Shaping an antibody Fv against an HPt domain

A lone arginine stood out at this site, a positive charge on a helical surface otherwise marked by glutamates and hydrophobic side chains. It belonged to an HPt domain-containing protein from Paraperlucidibaca. Every structure and outcome here came from computational prediction, and real binding may differ.

Target sequence: MSNEIDLENDEEWLALVAGFRTHFWQTRVPELLTAWAEARELPQASWPADLKRSIHGIAGSAGLIGYDSLGSEARKVDRMWDVSTLSSEELMQGIEHLVECIVKVAGEQD

Starting Fv: VH: QVQLQQPGAELVQPGTSVRLSCKASGYKTGYMNSHWVKQRPGQGLEWIGEILSINDKINYNEKFKTKATLTVDKSSSTAYMQLSSLTSEDSAVYYCTRSAVYNPALLYWGQGTLVTVSA VL: DIQMTQSPASLSASVGETVTITCRASGNIGIRLAWYQQKQGKSPQLLVYNANRLADGVPSRFSGSESGTQYSLKINSLQPEDFGSYYCQHYYSRPFTFGSGTKLELK

Structure prediction before any mutation:
């Protein structure tokens, strides 16, 4: 069953995605980087709730705007954070890897 | 591909100040932190300080807090270090370096600027 | 401040030998340690970060390891281009201090 509404929806969807991609780079990424720059100076017990919330937000949204790989990495970190038996070093390395992936995707936008 | 361009040498007089420059190309500075490192001839390395790219926070090694002033011009991708009240102890090679925002290891290094303080 | 005690200060070896350089941290730094190589007349270059991860382009004959507060850089089957000075650096807390260096010389 062919659906010509799909082409019109694709154009509207692409425009919406472009707006969400702008928000991602202008707001979500800087919020994560700022929160991580502060948190890595502190023991994990002192990490702000913003950091987890920022990672969770990326996990929920990045795939919808075409950054499937980033969404997957963010979901991994989000799950690691909820596991009570992981060391703070393991979680820190997970966050570092997520940020590394974000920086690599940003370089592709240049 | 990332390159950090520093002048090769500066000859300066005691009691004066000098501003060292470091221009980056091949990568945007918004995702790299700037550091400076001192090496006296034939001797080891000393970390001077850093500027974090995301929030512009400056962290100095306490040893250099009154000697060095770090700044960054993001529009020109250029980091600066001013050294004040120069003495013979300040004669050294000064490297600008960059780290990724996710790891402080010093990934990219300039060629260094040899500062010579002589009367 | 965390100090890095690096040994040996100098080391003579022949091409093809395997050498190990060590650093000991005065406090717990976890994996937050890098190794740098500086060839004569050149700027330092990153070899290893996070104690045991090779930087891009670094030959696999280099390896890093940790045990407690002791960190090692091992160079298998030395090549002519490996002679020079080696430095460790921690980045667990500020200031990010370097070891005093090891000069690796041709025997």
């Amino acid at each position: 069953m062919s659906n010509e509404i799909d082409l019109e929806n694709d154009e509207e969807w692409l425009a919406l995605v472009a707006g969400f991609r702008t928000h991602f780079w202008q707001t979500r990424v800087p919020e994560l980087l700022t929160a991580w720059a502060e948190a890595r100076e502190l023991p994990q017990a002192s990490w702000p709730a913003d950091l987890k919330r920022s990672i969770h937000g990326i996990a929920g949204s990045a795939g919808l705007i075409g950054y499937d790989s980033l969404g997957s990495e963010a979901r991994k970190v989000d799950r690691m954070w909820d596991v009570s038996t992981l060391s703070s070093e393991e979680l820190m390395q997970g966050i570092e890897h997520l940020v590394e992936c974000i920086v690599k995707v940003a370089g592709e936008q240049d | 591909q990332v390159q950090l361009q520093q002048p090769g040498a500066e000859l300066v007089q005691p009691g004066t100040s000098v501003r060292l420059s470091c221009k980056a190309s091949g990568y945007k500075t918004g995702y790299m932190n700037s550091h400076w490192v001192k090496q006296r001839p034939g001797q080891g390395l000393e970390w001077i300080g850093e500027i974090l790219s995301i929030n512009d926070k400056i962290n100095y090694n306490e040893k250099f807090k009154t000697k060095a002033t770090l700044t960054v011009d993001k529009s020109s991708s250029t980091a600066y270090m001013q050294l004040s009240s120069l003495t013979s102890e300040d004669s050294a090679v000064y490297y600008c370096t960059r780290s990724a925002v996710y790891n402080p290891a010093l990934l990219y290094w300039g060629q260094g600027t040899l500062v010579t303080v002589s009367a | 401040d965390i100090q890095m005690t690096q040994s040996p200060a100098s080391l003579s070896a022949s091409v093809g030998e395997t050498v190990t350089i060590t650093c000991r941290a005065s406090g717990n730094i976890g994996i937050r340690l890098a190794w740098y190589q500086q060839k004569q007349g050149k700027s330092p270059q990153l070899l290893v970060y996070n104690a045991n991860r090779l930087a891009d382009g670094v030959p696999s004959r280099f390896s890093g390891s940790e045990s407690g507060t002791q960190y090692s850089l091992k160079i298998n089957s030395l090549q002519p281009e490996d002679f020079g000075s080696y430095y460790c650096q921690h980045y667990y807390s500020r200031p990010f201090t370097f070891g005093s260096g090891t000069k690796l010389e041709l025997k």

H: and L: mark the binder's heavy and light chains, numbered sequentially rather than by an antibody scheme. Residues without a prefix are the target's.

That arginine, R40, began with a hydrogen bond to the backbone of H:V101. H:Y31 lay against L33, V103 and A106, H:I54 against P30, L33 and T34, and H:Y102 along E96, V99, E100 and V103. H:K28 met D110, and L:I31 met E89 and Q93. Salt bridges joined L:R32 to E89 and E96, and L:R94 to E41. Each candidate was built on the baseline, the best design up to that point, and compared with it.

1. H:I54->T/L:I31->R was expected to hurt badly. The candidate could not be placed reliably on the target. Threonine brought a hydroxyl to the largely nonpolar surface around P30 and L33, while arginine replaced a compact branched side chain beside E89 and Q93. Either could have been responsible, and the starting design remained the baseline.

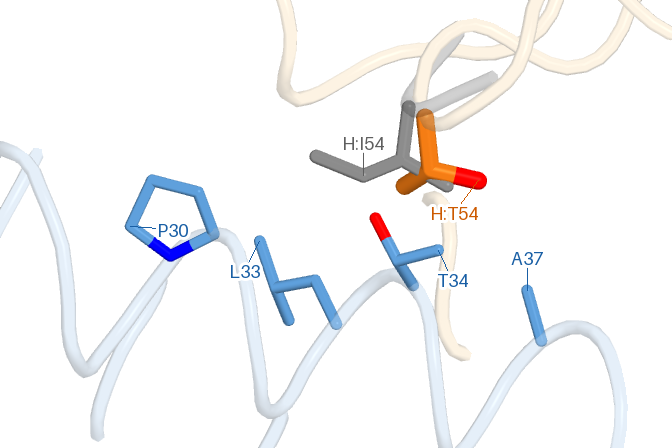
H:I54->T beside P30, L33, T34 and A37, with the old side chain gray, the new one orange and target residues blue. In every panel, a dashed line is a polar contact in that particular model; the description keeps to bonds found in a majority of the models.

2. H:I54->V/H:P104->R was expected to help, and became the baseline. Valine let go of P30 but kept nonpolar contact with L33 and T34. Where proline had only grazed R40, arginine lay against it and formed a salt bridge with E41. That bridge plausibly outweighed the nearby like charge, although the substitutions were not tested apart.

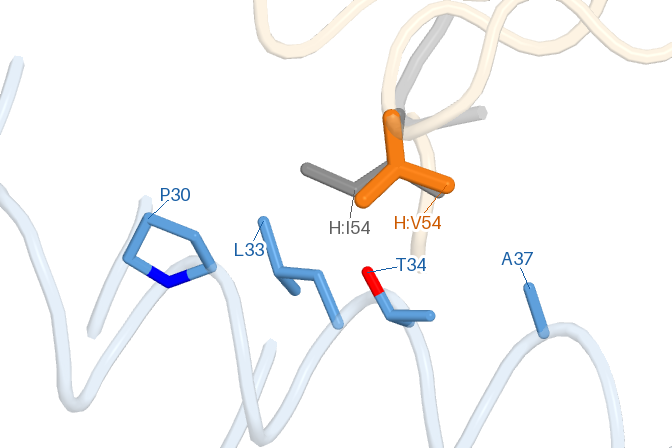
H:I54->V with P30, L33, T34 and A37.

3. With H:Y31->E/H:Y102->W/H:N103->G/L:R32->F, the expectation was severe harm. No dependable pose emerged. The candidate put a charge where a ring had covered L33 and V103, enlarged the ring at H:102 and removed the charge that paired with E89 and E96. Glycine may also have loosened the loop.

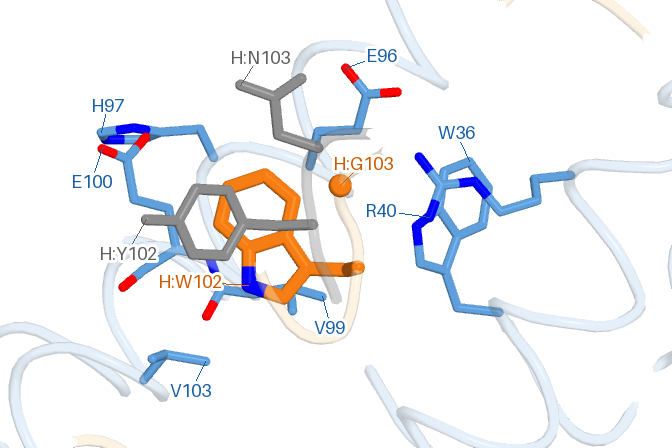
H:Y102->W/H:N103->G laid onto the baseline pose, near R40, E96, V99, E100 and V103.

4. H:V101->M/H:Y102->I was also expected to hurt greatly, and its placement was uncertain. H:V101 had bonded to R40 through its backbone, which methionine could in principle still do. The likelier cost was exchanging tyrosine's broad ring along V99 and V103 for a shorter, branched side chain.

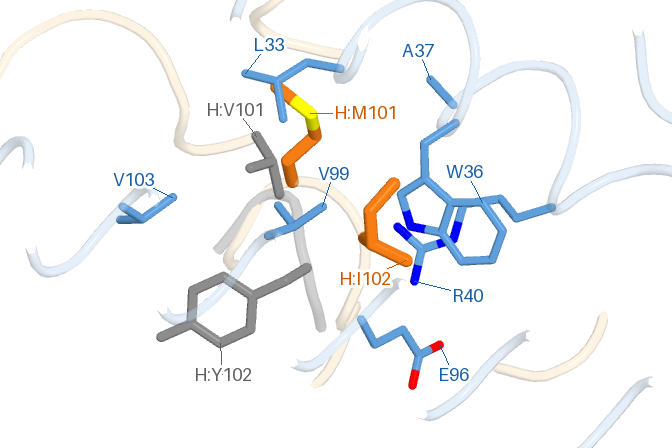
H:V101->M/H:Y102->I on the baseline pose, with R40, E96, V99 and V103.

5. For H:T29->A/H:Y31->G/L:R32->Y, the prediction was that it would hurt a great deal. Alanine picked up A106, and L:Y32 rested on E96 with a hydrogen bond in place of arginine's salt bridges. Glycine, however, made no lasting contact where the ring had covered L33, V103 and A106. Uncovering that patch probably contributed.

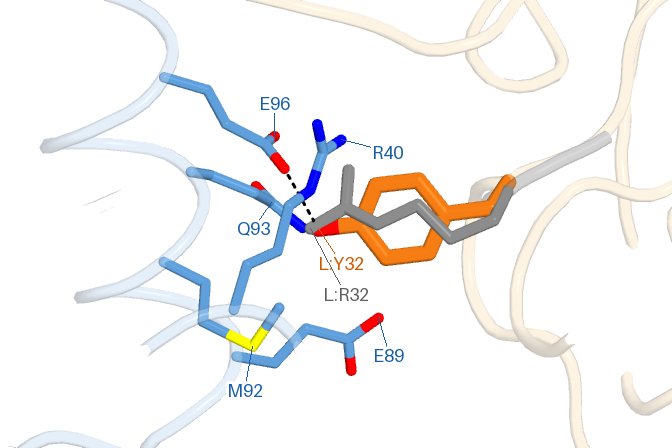
L:R32->Y among R40, E89, M92, Q93 and E96.

6. Heavy damage was expected from H:Y31->N/H:Y102->L/L:R32->H. The model found no convincing arrangement. Asparagine was small and polar for the L33 patch, leucine lacked tyrosine's flat face, and mostly neutral histidine was an unlikely stand-in for arginine beside E89 and E96.

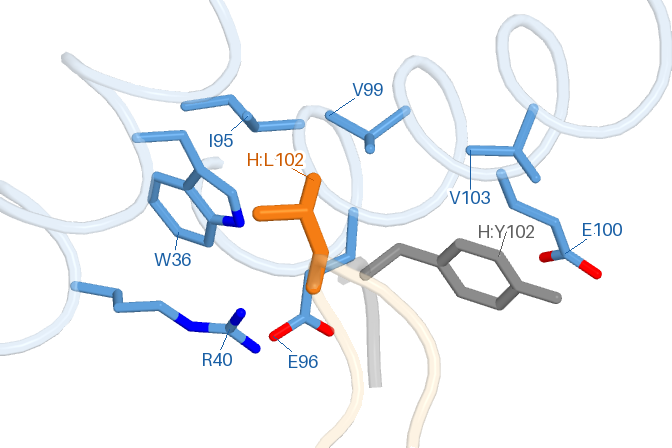
H:Y102->L superimposed on the baseline pose, near E96, V99, E100 and V103.

7. H:Y31->E/H:R104->D/L:N50->H was expected to make little difference, so the baseline stayed. H:E31 left the hydrophobic patch and the pose shifted, breaking the salt bridges of L:R32 and L:R94. In exchange, H:D104 paired with R40, L:H50 hydrogen-bonded to E96, H:K57 and H:N59 engaged E41, and the H:Y102 backbone bonded to W36. A different polar network apparently made up for the losses.

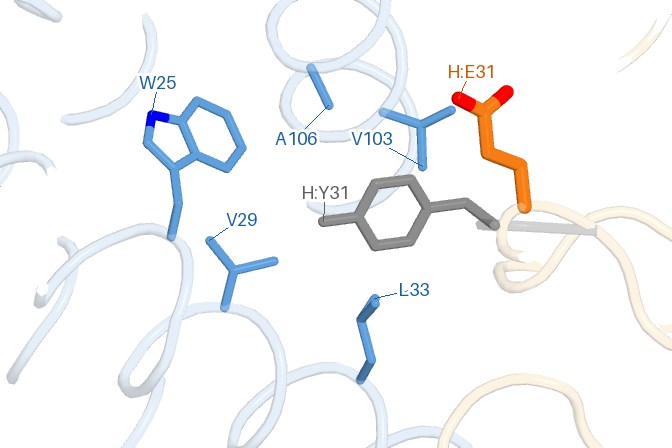
H:Y31->E with W25, V29, L33, V103 and A106.

8. H:Y31->I/H:R104->D/L:R94->T was expected to hurt. H:D104 again paired with R40, but isoleucine only skimmed V103 and threonine hardly reached E41. H:Y102 lost V103, L:R32 lost E89, and H:E50 came close to the like charge of E41. New hydrogen bonds to W36 and E96 seemingly fell short of compensating.

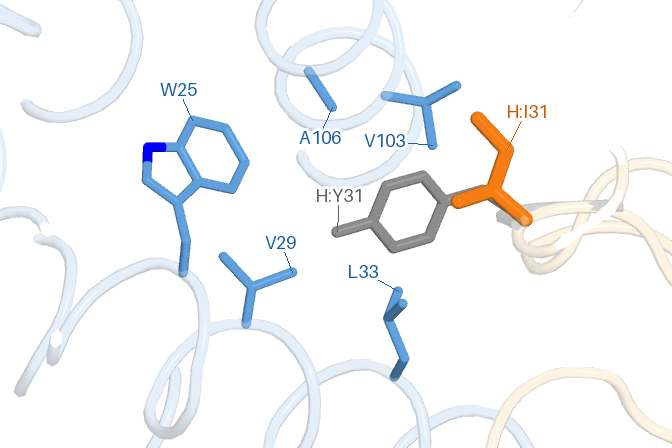
H:Y31->I facing V29, L33, V103 and A106.

9. The combination H:Y31->S/H:Y102->K/L:R32->L was expected to hurt sharply. It yielded no trustworthy pose. Lysine might have suited E96 and E100 electrostatically, but it offered no ring for V99 and V103. Serine was small for the L33 patch, and leucine could form no salt bridge.

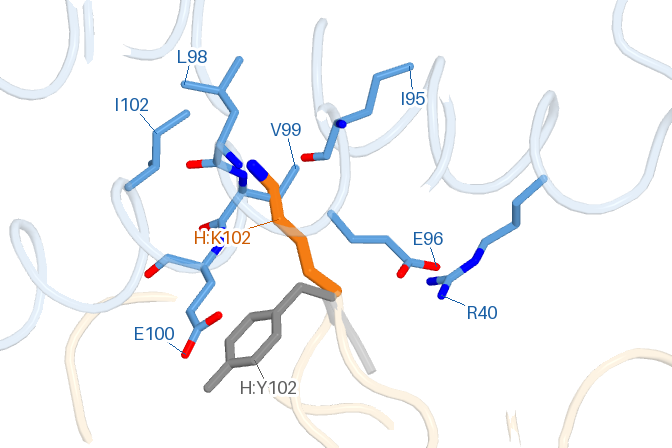
H:Y102->K overlaid on the baseline pose, near E96, V99 and E100.

10. H:D56->G/H:A100->K/L:R94->L was expected to help, and all three substitutions were carried forward. Leucine traded the salt bridge with E41 for packing against it, and H:V54 reached P30. Neither H:56 nor H:100 held the target before or after. They made the heavy chain more positive, which may have suited this acidic surface, but the contacts did not clearly explain the gain.

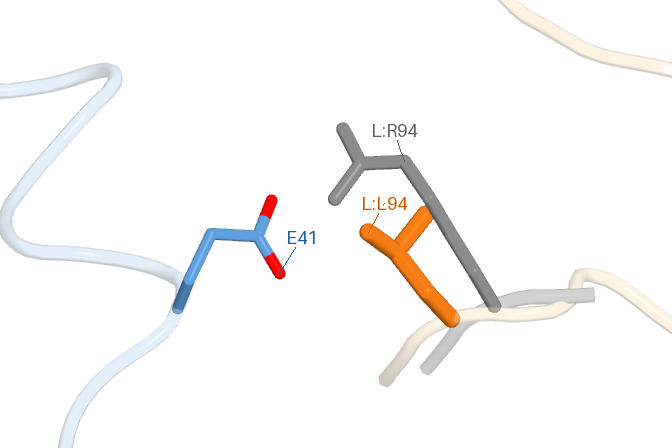
L:R94->L next to E41.

11. L:R32->Y/L:R53->W was expected to hurt considerably. The model could not settle on a pose. L:R32 had bridged to E89 and E96, whereas L:R53 had no regular contact. Losing both positive charges may have weakened attraction to the target, or the bulky tryptophan may have disturbed its loop. The tyrosine's own effect remained open.

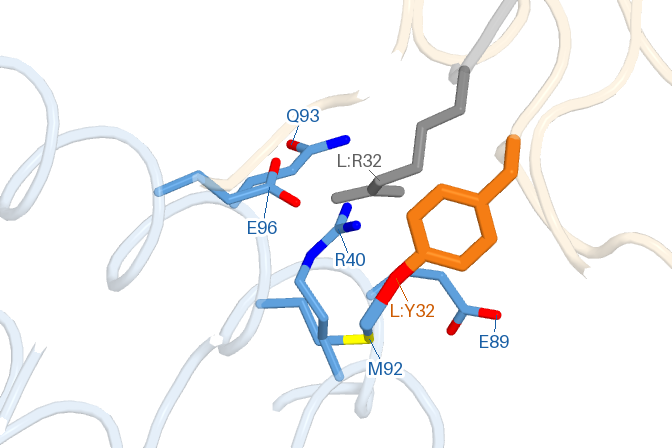
L:R32->Y with R40, E89, M92, Q93 and E96.

12. A large setback was expected from H:Y31->N/H:Y102->E/L:R32->G, which left the pose unresolved. It removed the ring covering V29, L33, V103 and A106, along with the arginine serving E89 and E96. Glutamate at H:102 would also have faced E100, where repulsion was likely.

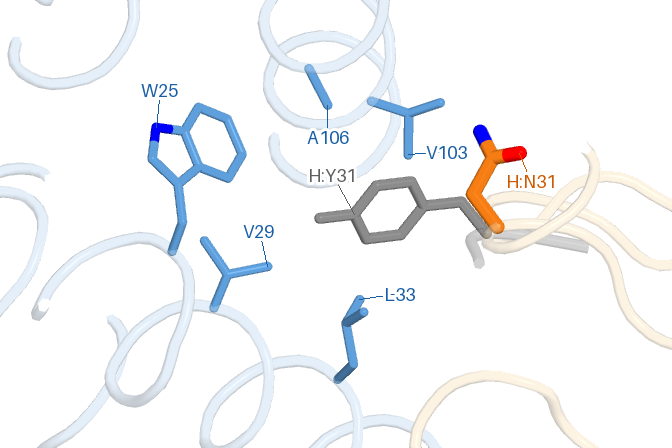
H:Y31->N laid onto the baseline pose, with V29, L33, V103 and A106.

13. H:K28->N/H:Y31->F/H:N33->D/L:R32->Y was expected to help, and became the baseline. Phenylalanine lost V29 but kept L33, V103 and A106, suggesting that the hydroxyl was dispensable. L:Y32 replaced the salt bridges with packing on M92 and E96 and a hydrogen bond to E96. H:N28 gave up a faint contact with D110, while H:D33 brushed R40 with a complementary charge.

No single substitution could take the credit. Still, L:R32->Y had also appeared in candidates 5 and 11, so their losses may have owed more to its companions.

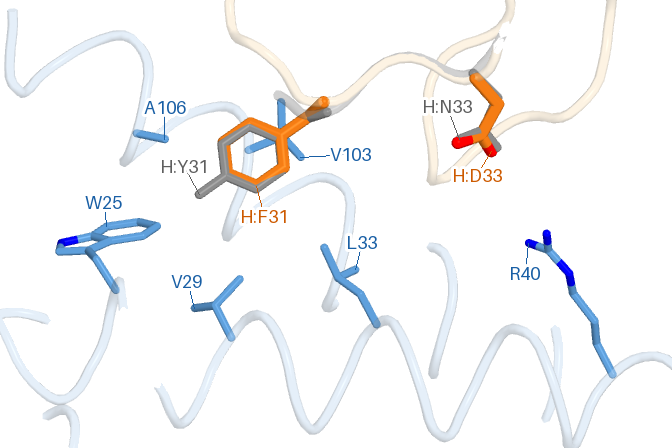
H:Y31->F/H:N33->D with L33, R40, V103 and A106.

14. H:F31->R/H:L52->W/L:G30->K/L:I31->Q was expected to hurt severely. No credible placement was found. Arginine brought charge to the hydrophobic patch, and tryptophan may have crowded A37 and R40, which leucine had only grazed. The light chain gained a lysine near E89 and lost the isoleucine that lay on Q93, with effects that could not be separated.

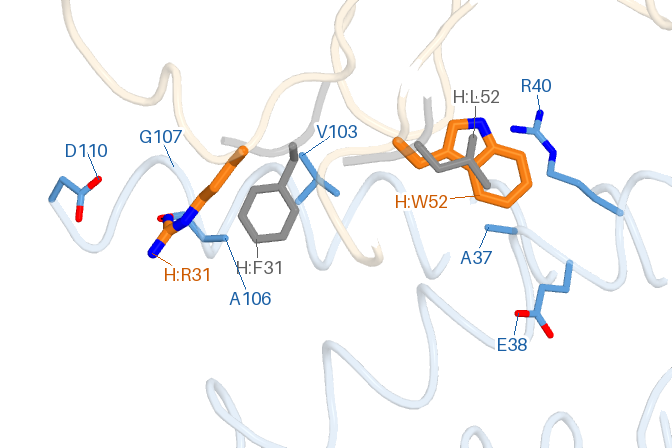
H:F31->R/H:L52->W near A37, R40, V103 and A106.

15. H:F31->I/H:R104->K/L:S93->K was likewise expected to hurt badly, and gave no reliable pose. Isoleucine had reached the patch poorly in candidate 8, so hydrophobicity without a ring's reach may have been insufficient. Lysine at H:104 kept the charge but not arginine's flat end against R40, and L:K93 added length where serine had just met E41.

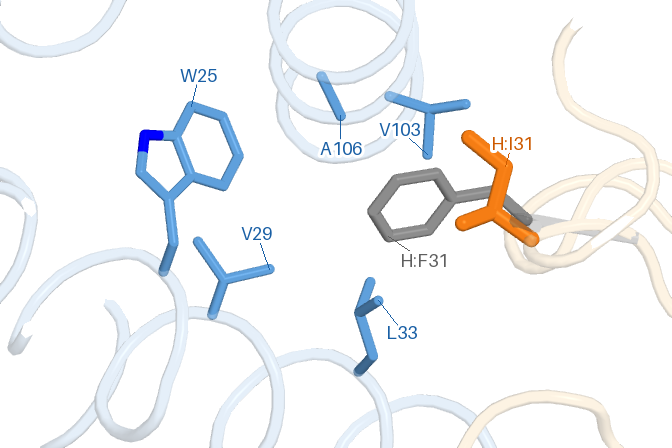
H:F31->I with V29, L33, V103 and A106.

16. Substituting H:F31->D/H:Y102->S was expected to do major harm. Aspartate kept only a faint touch on V103. In a shifted pose, serine lay along E96, V99 and E100 and hydrogen-bonded to E100 and, through its backbone, W36, but it missed V103. H:K57 reached E41 and H:N103 reached E96, while L:Y32 lost E96 and L:L94 lost E41. The new polar contacts apparently could not replace the aromatic packing.

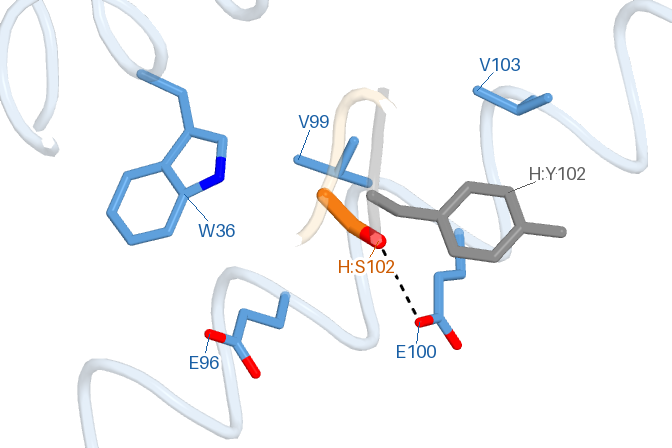
H:Y102->S among W36, E96, V99, E100 and V103.

17. H:D33->V/H:L52->I was expected to hurt. Valine dropped the slight contact with R40, yet isoleucine settled against A37, H:Y102 regained E96, and the backbones of L:Y91 and L:Y92 bonded to R40. The contacts did not explain the decline, though removing a negative charge near R40 may have mattered.

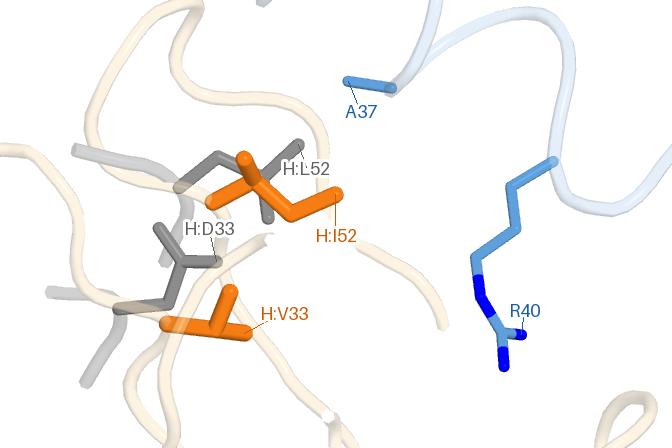
H:D33->V/H:L52->I beside A37 and R40.

18. The prediction for L:Y32->N/L:Y92->K was that it would hurt. Asparagine retained neither the packing on M92 and E96 nor the hydrogen bond to E96, probably because it was too short. Lysine, at a position previously out of steady contact, only brushed M92 and the similarly charged R40.

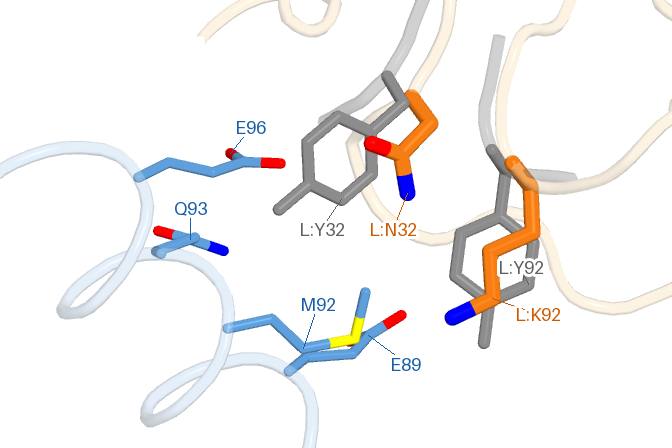
L:Y32->N/L:Y92->K with E89, M92, Q93 and E96.

Candidate 13 was the best overall, carrying the substitutions of candidates 2 and 10 along with its own. It was predicted to be far better than the start, with a confidently modelled interface.

Final Fv: VH: QVQLQQPGAELVQPGTSVRLSCKASGYNTGFMDSHWVKQRPGQGLEWIGEILSVNGKINYNEKFKTKATLTVDKSSSTAYMQLSSLTSEDSAVYYCTRSKVYNRALLYWGQGTLVTVSA VL: DIQMTQSPASLSASVGETVTITCRASGNIGIYLAWYQQKQGKSPQLLVYNANRLADGVPSRFSGSESGTQYSLKINSLQPEDFGSYYCQHYYSLPFTFGSGTKLELK

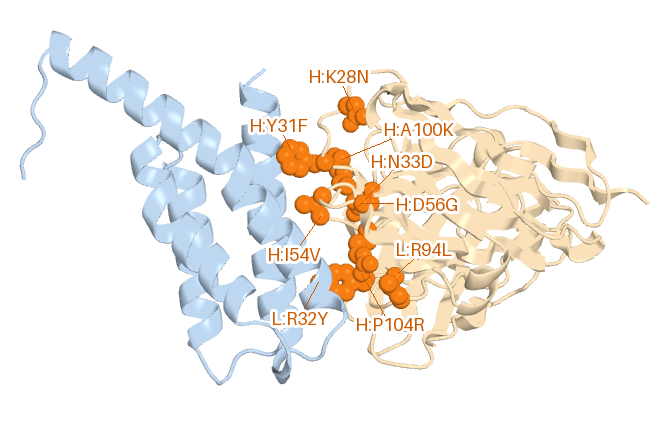
The final complex, with the target pale blue, the binder pale orange and side chains that differ from the start shown as orange spheres.

The predictions favored an aromatic ring at H:31 over L33, V103 and A106, and tyrosine at H:102 along V99, E100 and V103. Beside them, they favored a small hydrophobic side chain at H:54 on P30 and L33, isoleucine at L:31 on Q93, and tyrosine at L:32, long enough to cover M92 and hydrogen-bond to E96. Around R40 and E41, the preferred combination was arginine at H:104, leucine at L:94 and, more tentatively, aspartate at H:33. Not every glutamate needed a salt bridge.

The predictions disfavored small, branched or charged side chains at H:31, which at best broke even in a shifted pose. They also disfavored a short side chain at L:32 and every replacement tried for H:Y102. Because substitutions always came in groups, these preferences were inferences, strongest for keeping the heavy chain's aromatic rings on the hydrophobic surface around V103.